# Fitting a minibinder to a MarR family regulator

How does a small protein grip a surface that is both greasy and charged? That was the problem posed by our target, a MarR family transcriptional regulator from Actinomycetes, where leucines and isoleucines lie among arginines and acidic residues. Covering the first kind is generally rewarded, while burying the second without a partner is costly.

The target sequence was: MLPRITPDERTLVAAADARLVDVLTSAQRILSRDLAERLGEEAVSVEQWRVLRTLANAAGTSMSELAEQVQIPAPSLTRLVDLLVDRAQVYRRQSARDGRRIDVHLSESGRELLPRLEAIAEAHERNVVRLLGGEAVAAMLDSLEQIAPPALPRDSPVHN

The starting binder, 68 residues long, was: SREASDEEVREIIRLAKEEAAKDADKLSPAEQAQTFFGAFLSAIPPGAEFSEEQSEEARRELHRIRNA

Predicted complex (target, then binder):
């Protein structure tokens, strides 16, 4: 016997057929697959692009810090960084401040590649945002940032 | 990057609609809309960008499929 459903519960059941976590998982897969195809024109994976972008924003990053920032398990990250080192896009160096610390750095070759990857990612983002609607995307991001805050300031100019 | 022509956008919408209609008897409206979205994005030529009007056209179609 199916449970009785109130109007509010019917709304939640409809959302529960597409639960938030399931919707986010599916949306991430679709967006990532398309982005991967676009980045593939430069022979770069989405994960490699995220690593390169992260390194560009720092003056050296340990493997553990990098793994945390890009949310890639350490064994997978090690293999990915090894591939980038083989392609001369990143390099490892002992920290000048702590000889036990090994940092990953973006090479000059990596710095030359990154603007092209960023242009690809930006065009992909614009197409997605336009298809979903800019106001809708902004509202969604505002909500989600409560559990995954960005590195950038969260305040809007209107509420300074 | 370059602006897509209106003809290009209409053809991409048409192809995405066809893809979403495959197995429509087995898919929910939400699943069909997801298929439309993925097929639409996949069909955009490298470097092409849409105008706001073109995006609104595609967005209306996505909404129509989702709410069928």
């Amino acid at each position: 016997m199916l449970p009785r459903i109130t109007p509010d519960e019917r709304t939640l059941v409809a959302a529960a057929d597409a639960r938030l976590v399931d919707v986010l998982t599916s949306a991430q897969r679709i967006l990532s697959r398309d982005l991967a195809e676009r980045l593939g024109e430069e022979a770069v994976s989405v994960e490699q692009w995220r690593v390169l972008r992260t390194l560009a924003n720092a003056a050296g990053t340990s493997m553990s810090e990098l793994a945390e920032q890009v949310q890639i398990p350490a064994p997978s990250l090690t293999r990915l960084v090894d591939l980038l080192v083989d392609r001369a896009q990143v390099y490892r160096r002992q920290s000048a401040r702590d000889g036990r610390r090994i940092d990953v750095h973006l090479s000059e070759s990596g710095r030359e590649l990154l603007p092209r990857l960023e242009a690809i990612a930006e065009a992909h983002e614009r197409n997605v945002v336009r298809l979903l609607g800019g106001e809708a995307v902004a509202a969604m991001l505002d909500s989600l940032e409560q559990i995954a805050p960005p590195a950038l300031p969260r305040d809007s100019p209107v509420h300074n | 990057s370059r602006e897509a022509s209106d003809e290009e956008v209409r053809e991409i919408i048409r192809l995405a609609k066809e893809e979403a209609a495959k197995d429509a008897d087995k898919l929910s409206p939400a699943e069909q809309a997801q298929t439309f979205f993925g097929a639409f994005l996949s069909a955009i030529p490298p470097g092409a960008e849409f105008s706001e009007e073109q995006s609104e056209e595609a967005r209306r179609e996505l909404h129509r499929i989702r709410n069928a």

Every structure and every effect on binding here was computed, and none was measured. Each trial edited the best binder so far, called the reference, and only edits that improved on it were carried forward.

## Trial 1: p.Gln34Glu

We began in the binder's second helix, where Gln34 rested against target Ile30 and p.Gln34Glu swapped its amide for an acid. The predicted consequence was that binding held, so the reference stayed. The variant could not be placed reliably on the target, which left the new charge's role unclear.

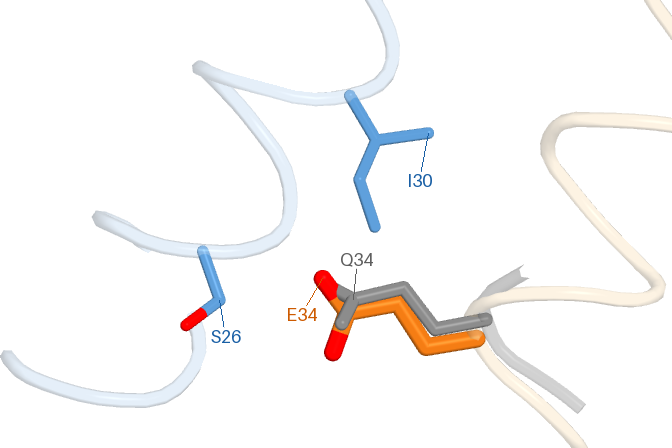
The edit p.Gln34Glu is shown near target Ser26 and Ile30, with the old side chain gray, the new one orange and target residues blue. The close-ups each come from a single predicted structure, whose polar contacts are dashed; the discussion ignores those that don't recur across predictions.

## Trial 2: p.Leu41Tyr and p.Ile44Val

Binder Leu41 lay against target Asp34 and Val128, and Ile44, in the following loop, against target Asn127. Both made backbone hydrogen bonds to target Arg38. Together, p.Leu41Tyr and p.Ile44Val were flagged for a possible loss of predicted affinity. No dependable pose emerged. Tyrosine may have crowded its site, or valine underfilled its own, but the pair could not be separated.

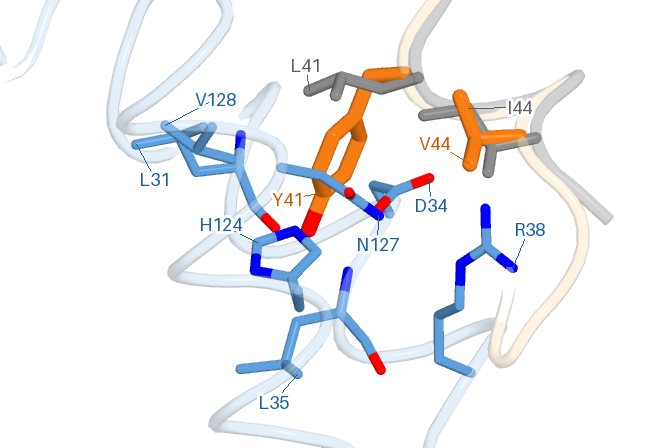
The p.Leu41Tyr and p.Ile44Val variant is laid onto the earlier pose, near target Asp34, Arg38, Asn127 and Val128.

## Trial 3: p.Phe40Met and p.Ala58Glu

Target Leu131 was covered by binder Phe40 and grazed by Ala58 of the third helix. Here p.Phe40Met with p.Ala58Glu lowered predicted binding. The pose was uncertain, though either losing a rigid ring or bringing a charge beside a leucine could plausibly have hurt.

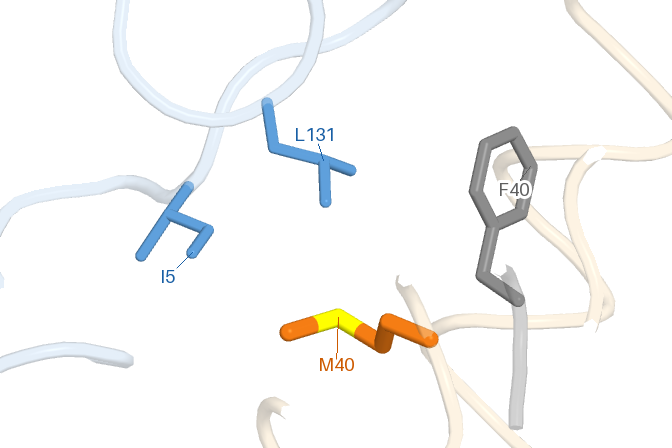
The edit p.Phe40Met is shown with target Ile5 and Leu131.

## Trial 4: p.Glu52Ser

Glu52, in the binder's third helix, only brushed target Arg130. In simulations, the p.Glu52Ser variant bound about as favorably as the reference. Its placement was unreliable, so I can only suggest that this acid had been contributing little.

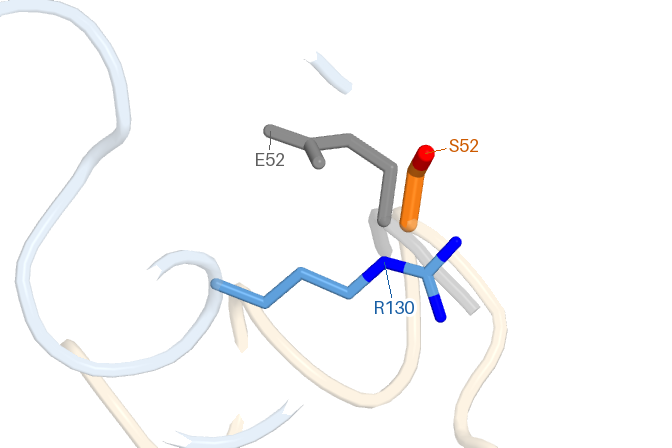
The edit p.Glu52Ser is shown with target Arg130.

## Trial 5: p.Thr35Ile

Thr35, in the binder's second helix, had no lasting contact with the target. With p.Thr35Ile in place, the modelled binder appeared to outbind the reference, and it became the new one.

The pose shifted, and Ile35 settled against Arg10 and Leu12 in the target's N-terminal loop. Trading a hydroxyl for hydrocarbon probably suited both that leucine and the aliphatic stem of the arginine.

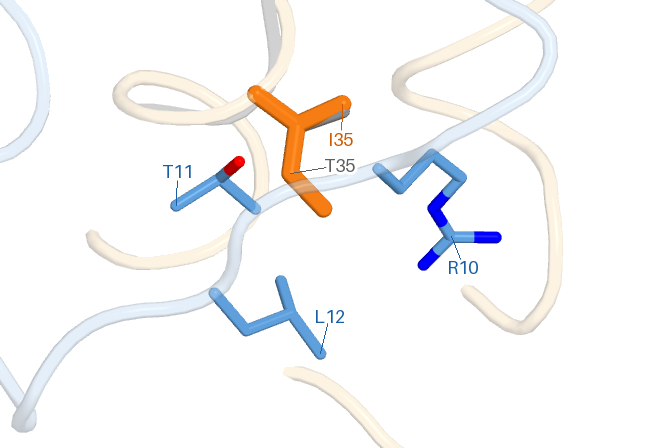
For p.Thr35Ile, the old binder is laid onto the new pose beside target Arg10, Thr11 and Leu12.

## Trial 6: p.Phe50Ile

In the loop before the binder's third helix, Phe50 made only glancing contact with target Asn127 and Arg130. After p.Phe50Ile, the binder was predicted to bind far more tightly, and this edit was carried forward.

Ile50 packed against target Arg130 and formed backbone hydrogen bonds to both Asn127 and Arg130. Binder Ala48 gained a backbone hydrogen bond to target Asn127, and Glu49 closed against that same residue. Why would a smaller side chain do more? My inference is that the ring had held the loop away, whereas isoleucine let the main chain reach its partners.

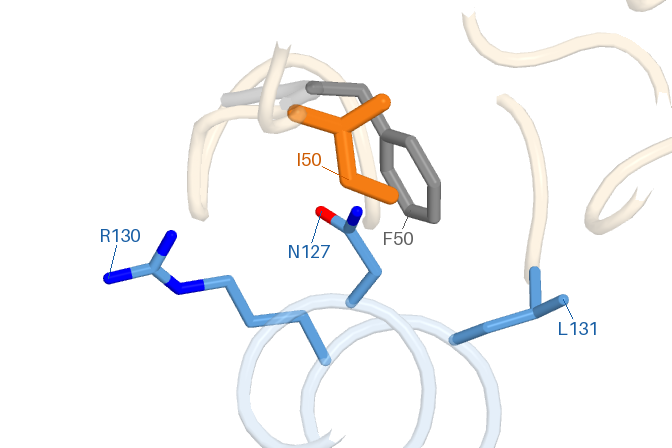
The edit p.Phe50Ile is shown with target Asn127, Arg130 and Leu131.

## Trial 7: p.Ser42Asp

Ser42, late in the binder's second helix, made a backbone hydrogen bond to target Arg38. With p.Ser42Asp, computed binding worsened.

That bond survived, but the new carboxylate sat close to target Asp34 and Glu37, so repulsion was the likely cause. Elsewhere, contacts were both gained and lost, including the loss of binder Ile35's contact with target Arg10. A nearby arginine did not guarantee that an acid would fit.

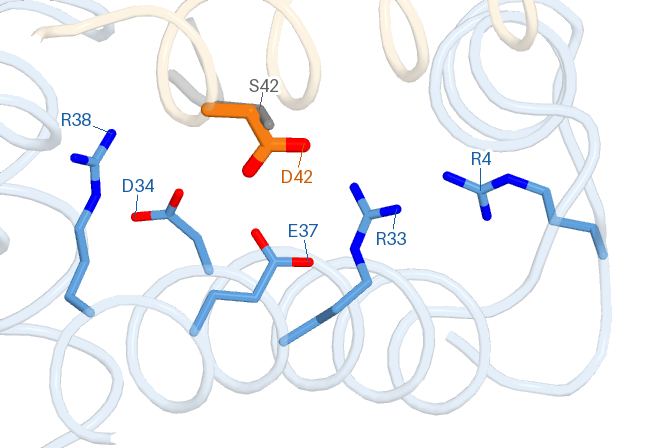
The edit p.Ser42Asp is shown with target Asp34, Glu37 and Arg38.

## Trial 8: p.Glu31Tyr

At the other end of that binder helix, Glu31 leaned on target Ala14. The edit p.Glu31Tyr raised a flag for a possible drop in predicted affinity.

Tyr31 found no steady partner. Binder Gln34 picked up target Ile30, while Ile35 lost target Arg10. The bulky ring may have disturbed how the target's loop lay, though the contacts did not settle this.

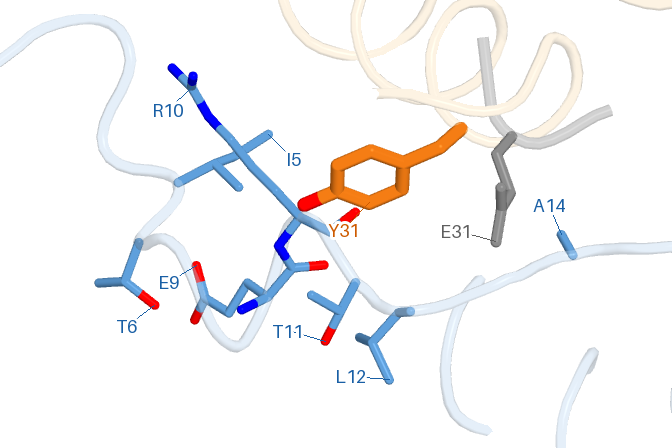
The edit p.Glu31Tyr is shown with target Arg10, Leu12 and Ala14.

## Trial 9: p.Ser42Val and p.Arg59Phe

Binder Ser42 had its backbone bond to target Arg38. In the third helix, Arg59 hydrogen-bonded to the backbone of target Arg130 and lay across Leu131 and Gly133. Here p.Ser42Val with p.Arg59Phe lowered predicted binding sharply.

No trustworthy pose was found. Phenylalanine cannot supply arginine's side-chain hydrogen bond, and branched valine may fit poorly among charged neighbors, so either edit could have been responsible.

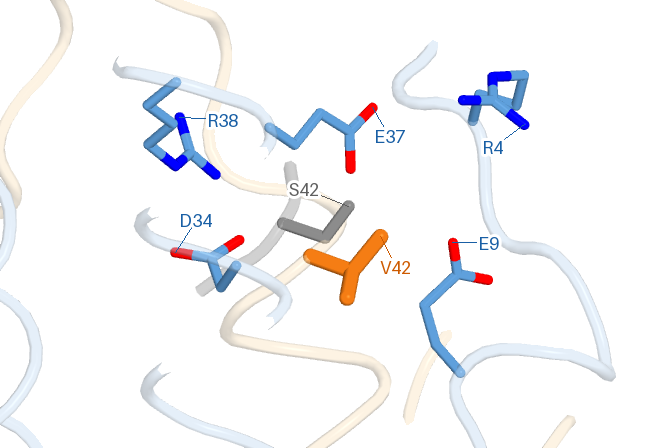
The edit p.Ser42Val is shown with target Asp34, Glu37 and Arg38.

## Trial 10: p.Phe37His

Phe37, midway along the binder's second helix, nestled among target Ile30, Leu31, Leu131 and Leu132. In simulations, the p.Phe37His variant bound far less favorably than the reference.

The complex had no well-defined arrangement, but the chemistry suggested a reason. Histidine's ring nitrogens need hydrogen-bond partners, and these hydrocarbon side chains offered none.

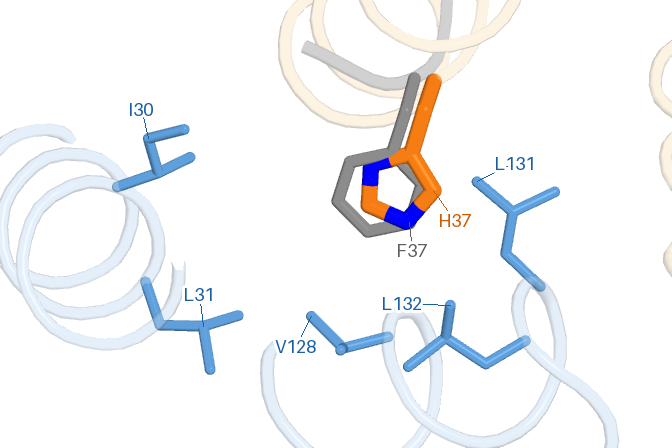
The edit p.Phe37His is shown with target Ile30, Leu31, Leu131 and Leu132.

## Trial 11: p.Ile35Leu

In the reference, binder Ile35 now rested mainly on target Arg10. With p.Ile35Leu in place, the binder appeared to match the reference in predicted binding, so isoleucine stayed. Leu35 lay against target Leu12 instead. Apparently hydrophobic bulk mattered more here than exact branching.

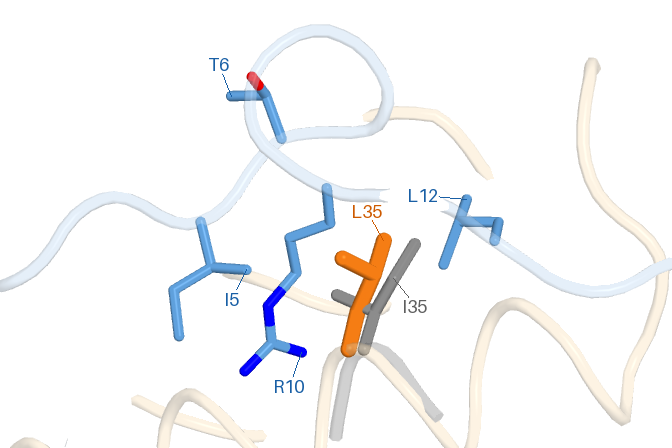
The edit p.Ile35Leu is shown with target Arg10 and Leu12.

## Trial 12: p.Ala39Phe and p.Ser55Gly

Ala39, in the binder's second helix, touched target Ile5. Ser55, in the third, lay against target Arg130 and hydrogen-bonded to its backbone. After p.Ala39Phe and p.Ser55Gly, the model indicated tighter binding, and both edits entered the reference.

Phe39 reached target Pro3, while Gly55 gave up the hydrogen bond and only skimmed Arg130. Binder Gln34 gained a hydrogen bond to the backbone of target Val13, Ile50 took over from Glu49 in packing against target Asn127, and Arg59 reached target Leu132. Aromatic rings often sit well on proline, and glycine may have allowed a closer approach, but neither edit was tested alone.

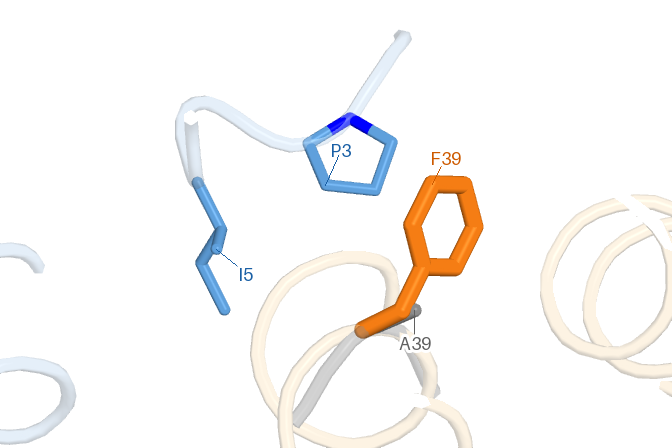
The edit p.Ala39Phe is shown with target Pro3 and Ile5.

## Trial 13: p.Pro46Ile

Pro46, in the binder's loop, sat against target Glu41. The predicted result of p.Pro46Ile was that binding held, leaving the reference unchanged. Ile46 kept the same partner, while binder Gln34 moved from target Val13 to Ser26 and Ile30. Proline's rigidity seemed dispensable here.

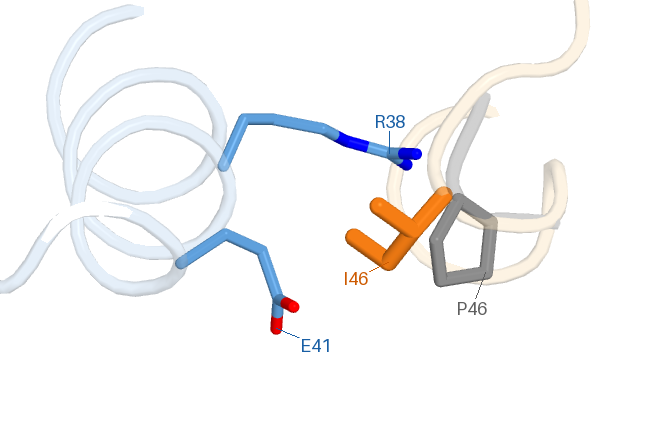
The edit p.Pro46Ile is shown with target Arg38 and Glu41.

## Trial 14: p.Leu15Phe and p.Glu31Gly

Leu15, in the binder's first helix, just reached target Leu2, and Glu31 now grazed target Leu12 and Val13. The pair p.Leu15Phe and p.Glu31Gly was flagged as possibly neutral for predicted affinity and was not kept.

Phe15 had no stable contact, and Gly31 scarcely met target Val13. Binder Glu19 gained a backbone hydrogen bond to target Arg10, but Lys22 approached the like charge of target Arg4, and Ala43 left target Pro3. Such small changes may have cancelled.

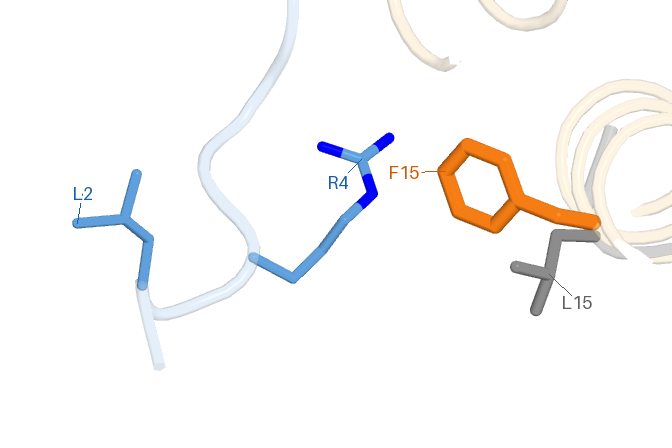
The edit p.Leu15Phe is shown with target Leu2 and Arg4.

## Trial 15: p.Ala58Val

Binder Ala58 still only skirted target Leu131. Here p.Ala58Val kept predicted binding steady, so alanine remained.

Val58 did pack against target Leu131, as did binder Leu41 and Ile50. However, binder Phe37 drew away from target Ile30 and Leu31. The added bulk seemed to redistribute the packing without improving it.

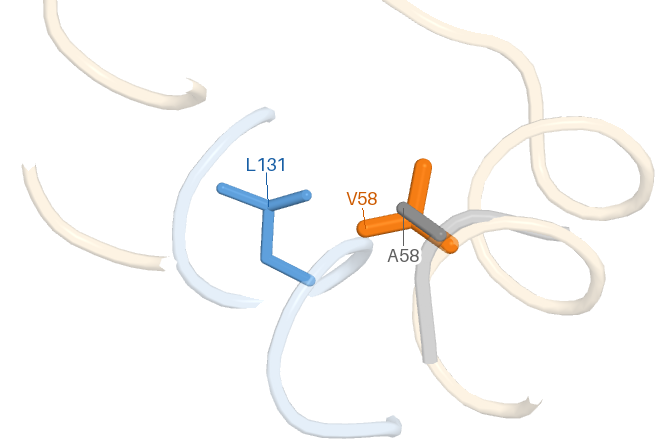
The edit p.Ala58Val is shown with target Leu131.

## Trial 16: p.Phe37Tyr and p.Arg59Lys

Binder Phe37 filled its hydrophobic site, while Arg59 bonded to the backbone of target Arg130 and lay on Leu132 and Gly133. In simulations, the variant with p.Phe37Tyr and p.Arg59Lys bound far less favorably than the reference.

Tyr37 kept the target leucines but lost Ile30. Lys59 kept target Leu132 but lost Gly133 and the hydrogen bond. A polar hydroxyl among hydrocarbons would echo the histidine result, and lysine lacks arginine's reach, so both edits remained suspects.

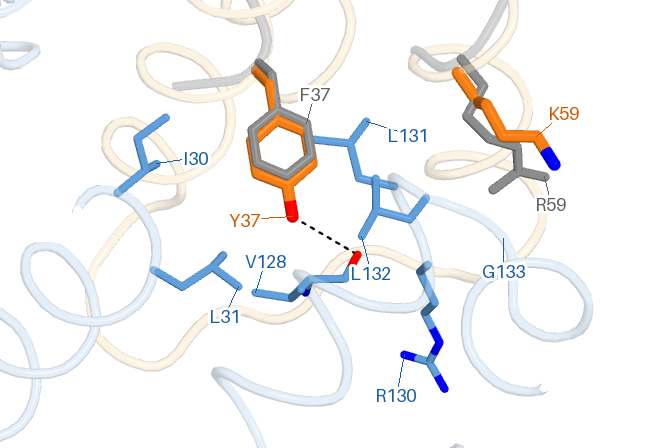
The edits p.Phe37Tyr and p.Arg59Lys are shown with target Ile30, Leu31, Arg130, Leu131, Leu132 and Gly133.

## What this target wants

The best design came from trial 12 and carried p.Thr35Ile, p.Ala39Phe, p.Phe50Ile and p.Ser55Gly. It was predicted to bind far better than the starting binder, through a confidently modelled interface.

Its sequence was: SREASDEEVREIIRLAKEEAAKDADKLSPAEQAQIFFGFFLSAIPPGAEISEEQGEEARRELHRIRNA

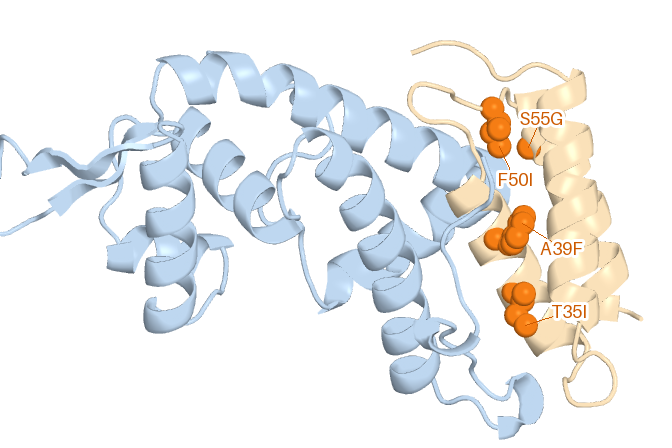
The final complex is shown with the target pale blue, the binder pale orange and the side chains that differ from the start as orange spheres.

The predictions favored a nonpolar center, with binder Phe37 among target Ile30, Leu31, Leu131 and Leu132, flanked by Phe40 and Leu41. Against the target's N-terminal loop, they favored isoleucine or leucine at binder position 35, and Phe39 in combination with Gly55. At position 50 they strongly preferred isoleucine to phenylalanine, probably because it let the binder's backbone meet target Asn127 and Arg130.

Around that center, the best model paired binder Glu19 and Asp23 with target Arg10, and binder Glu49 with target Arg126 and Arg130. Binder residues 41, 42 and 44 made backbone bonds to target Arg38, and Arg59 bonded to the backbone of target Arg130.

The predictions disfavored a polar ring at binder position 37, an acid at 42 and tyrosine at 31. They also counseled caution in replacing Phe40, Leu41, Ile44 or Arg59, although those residues were only ever changed in pairs.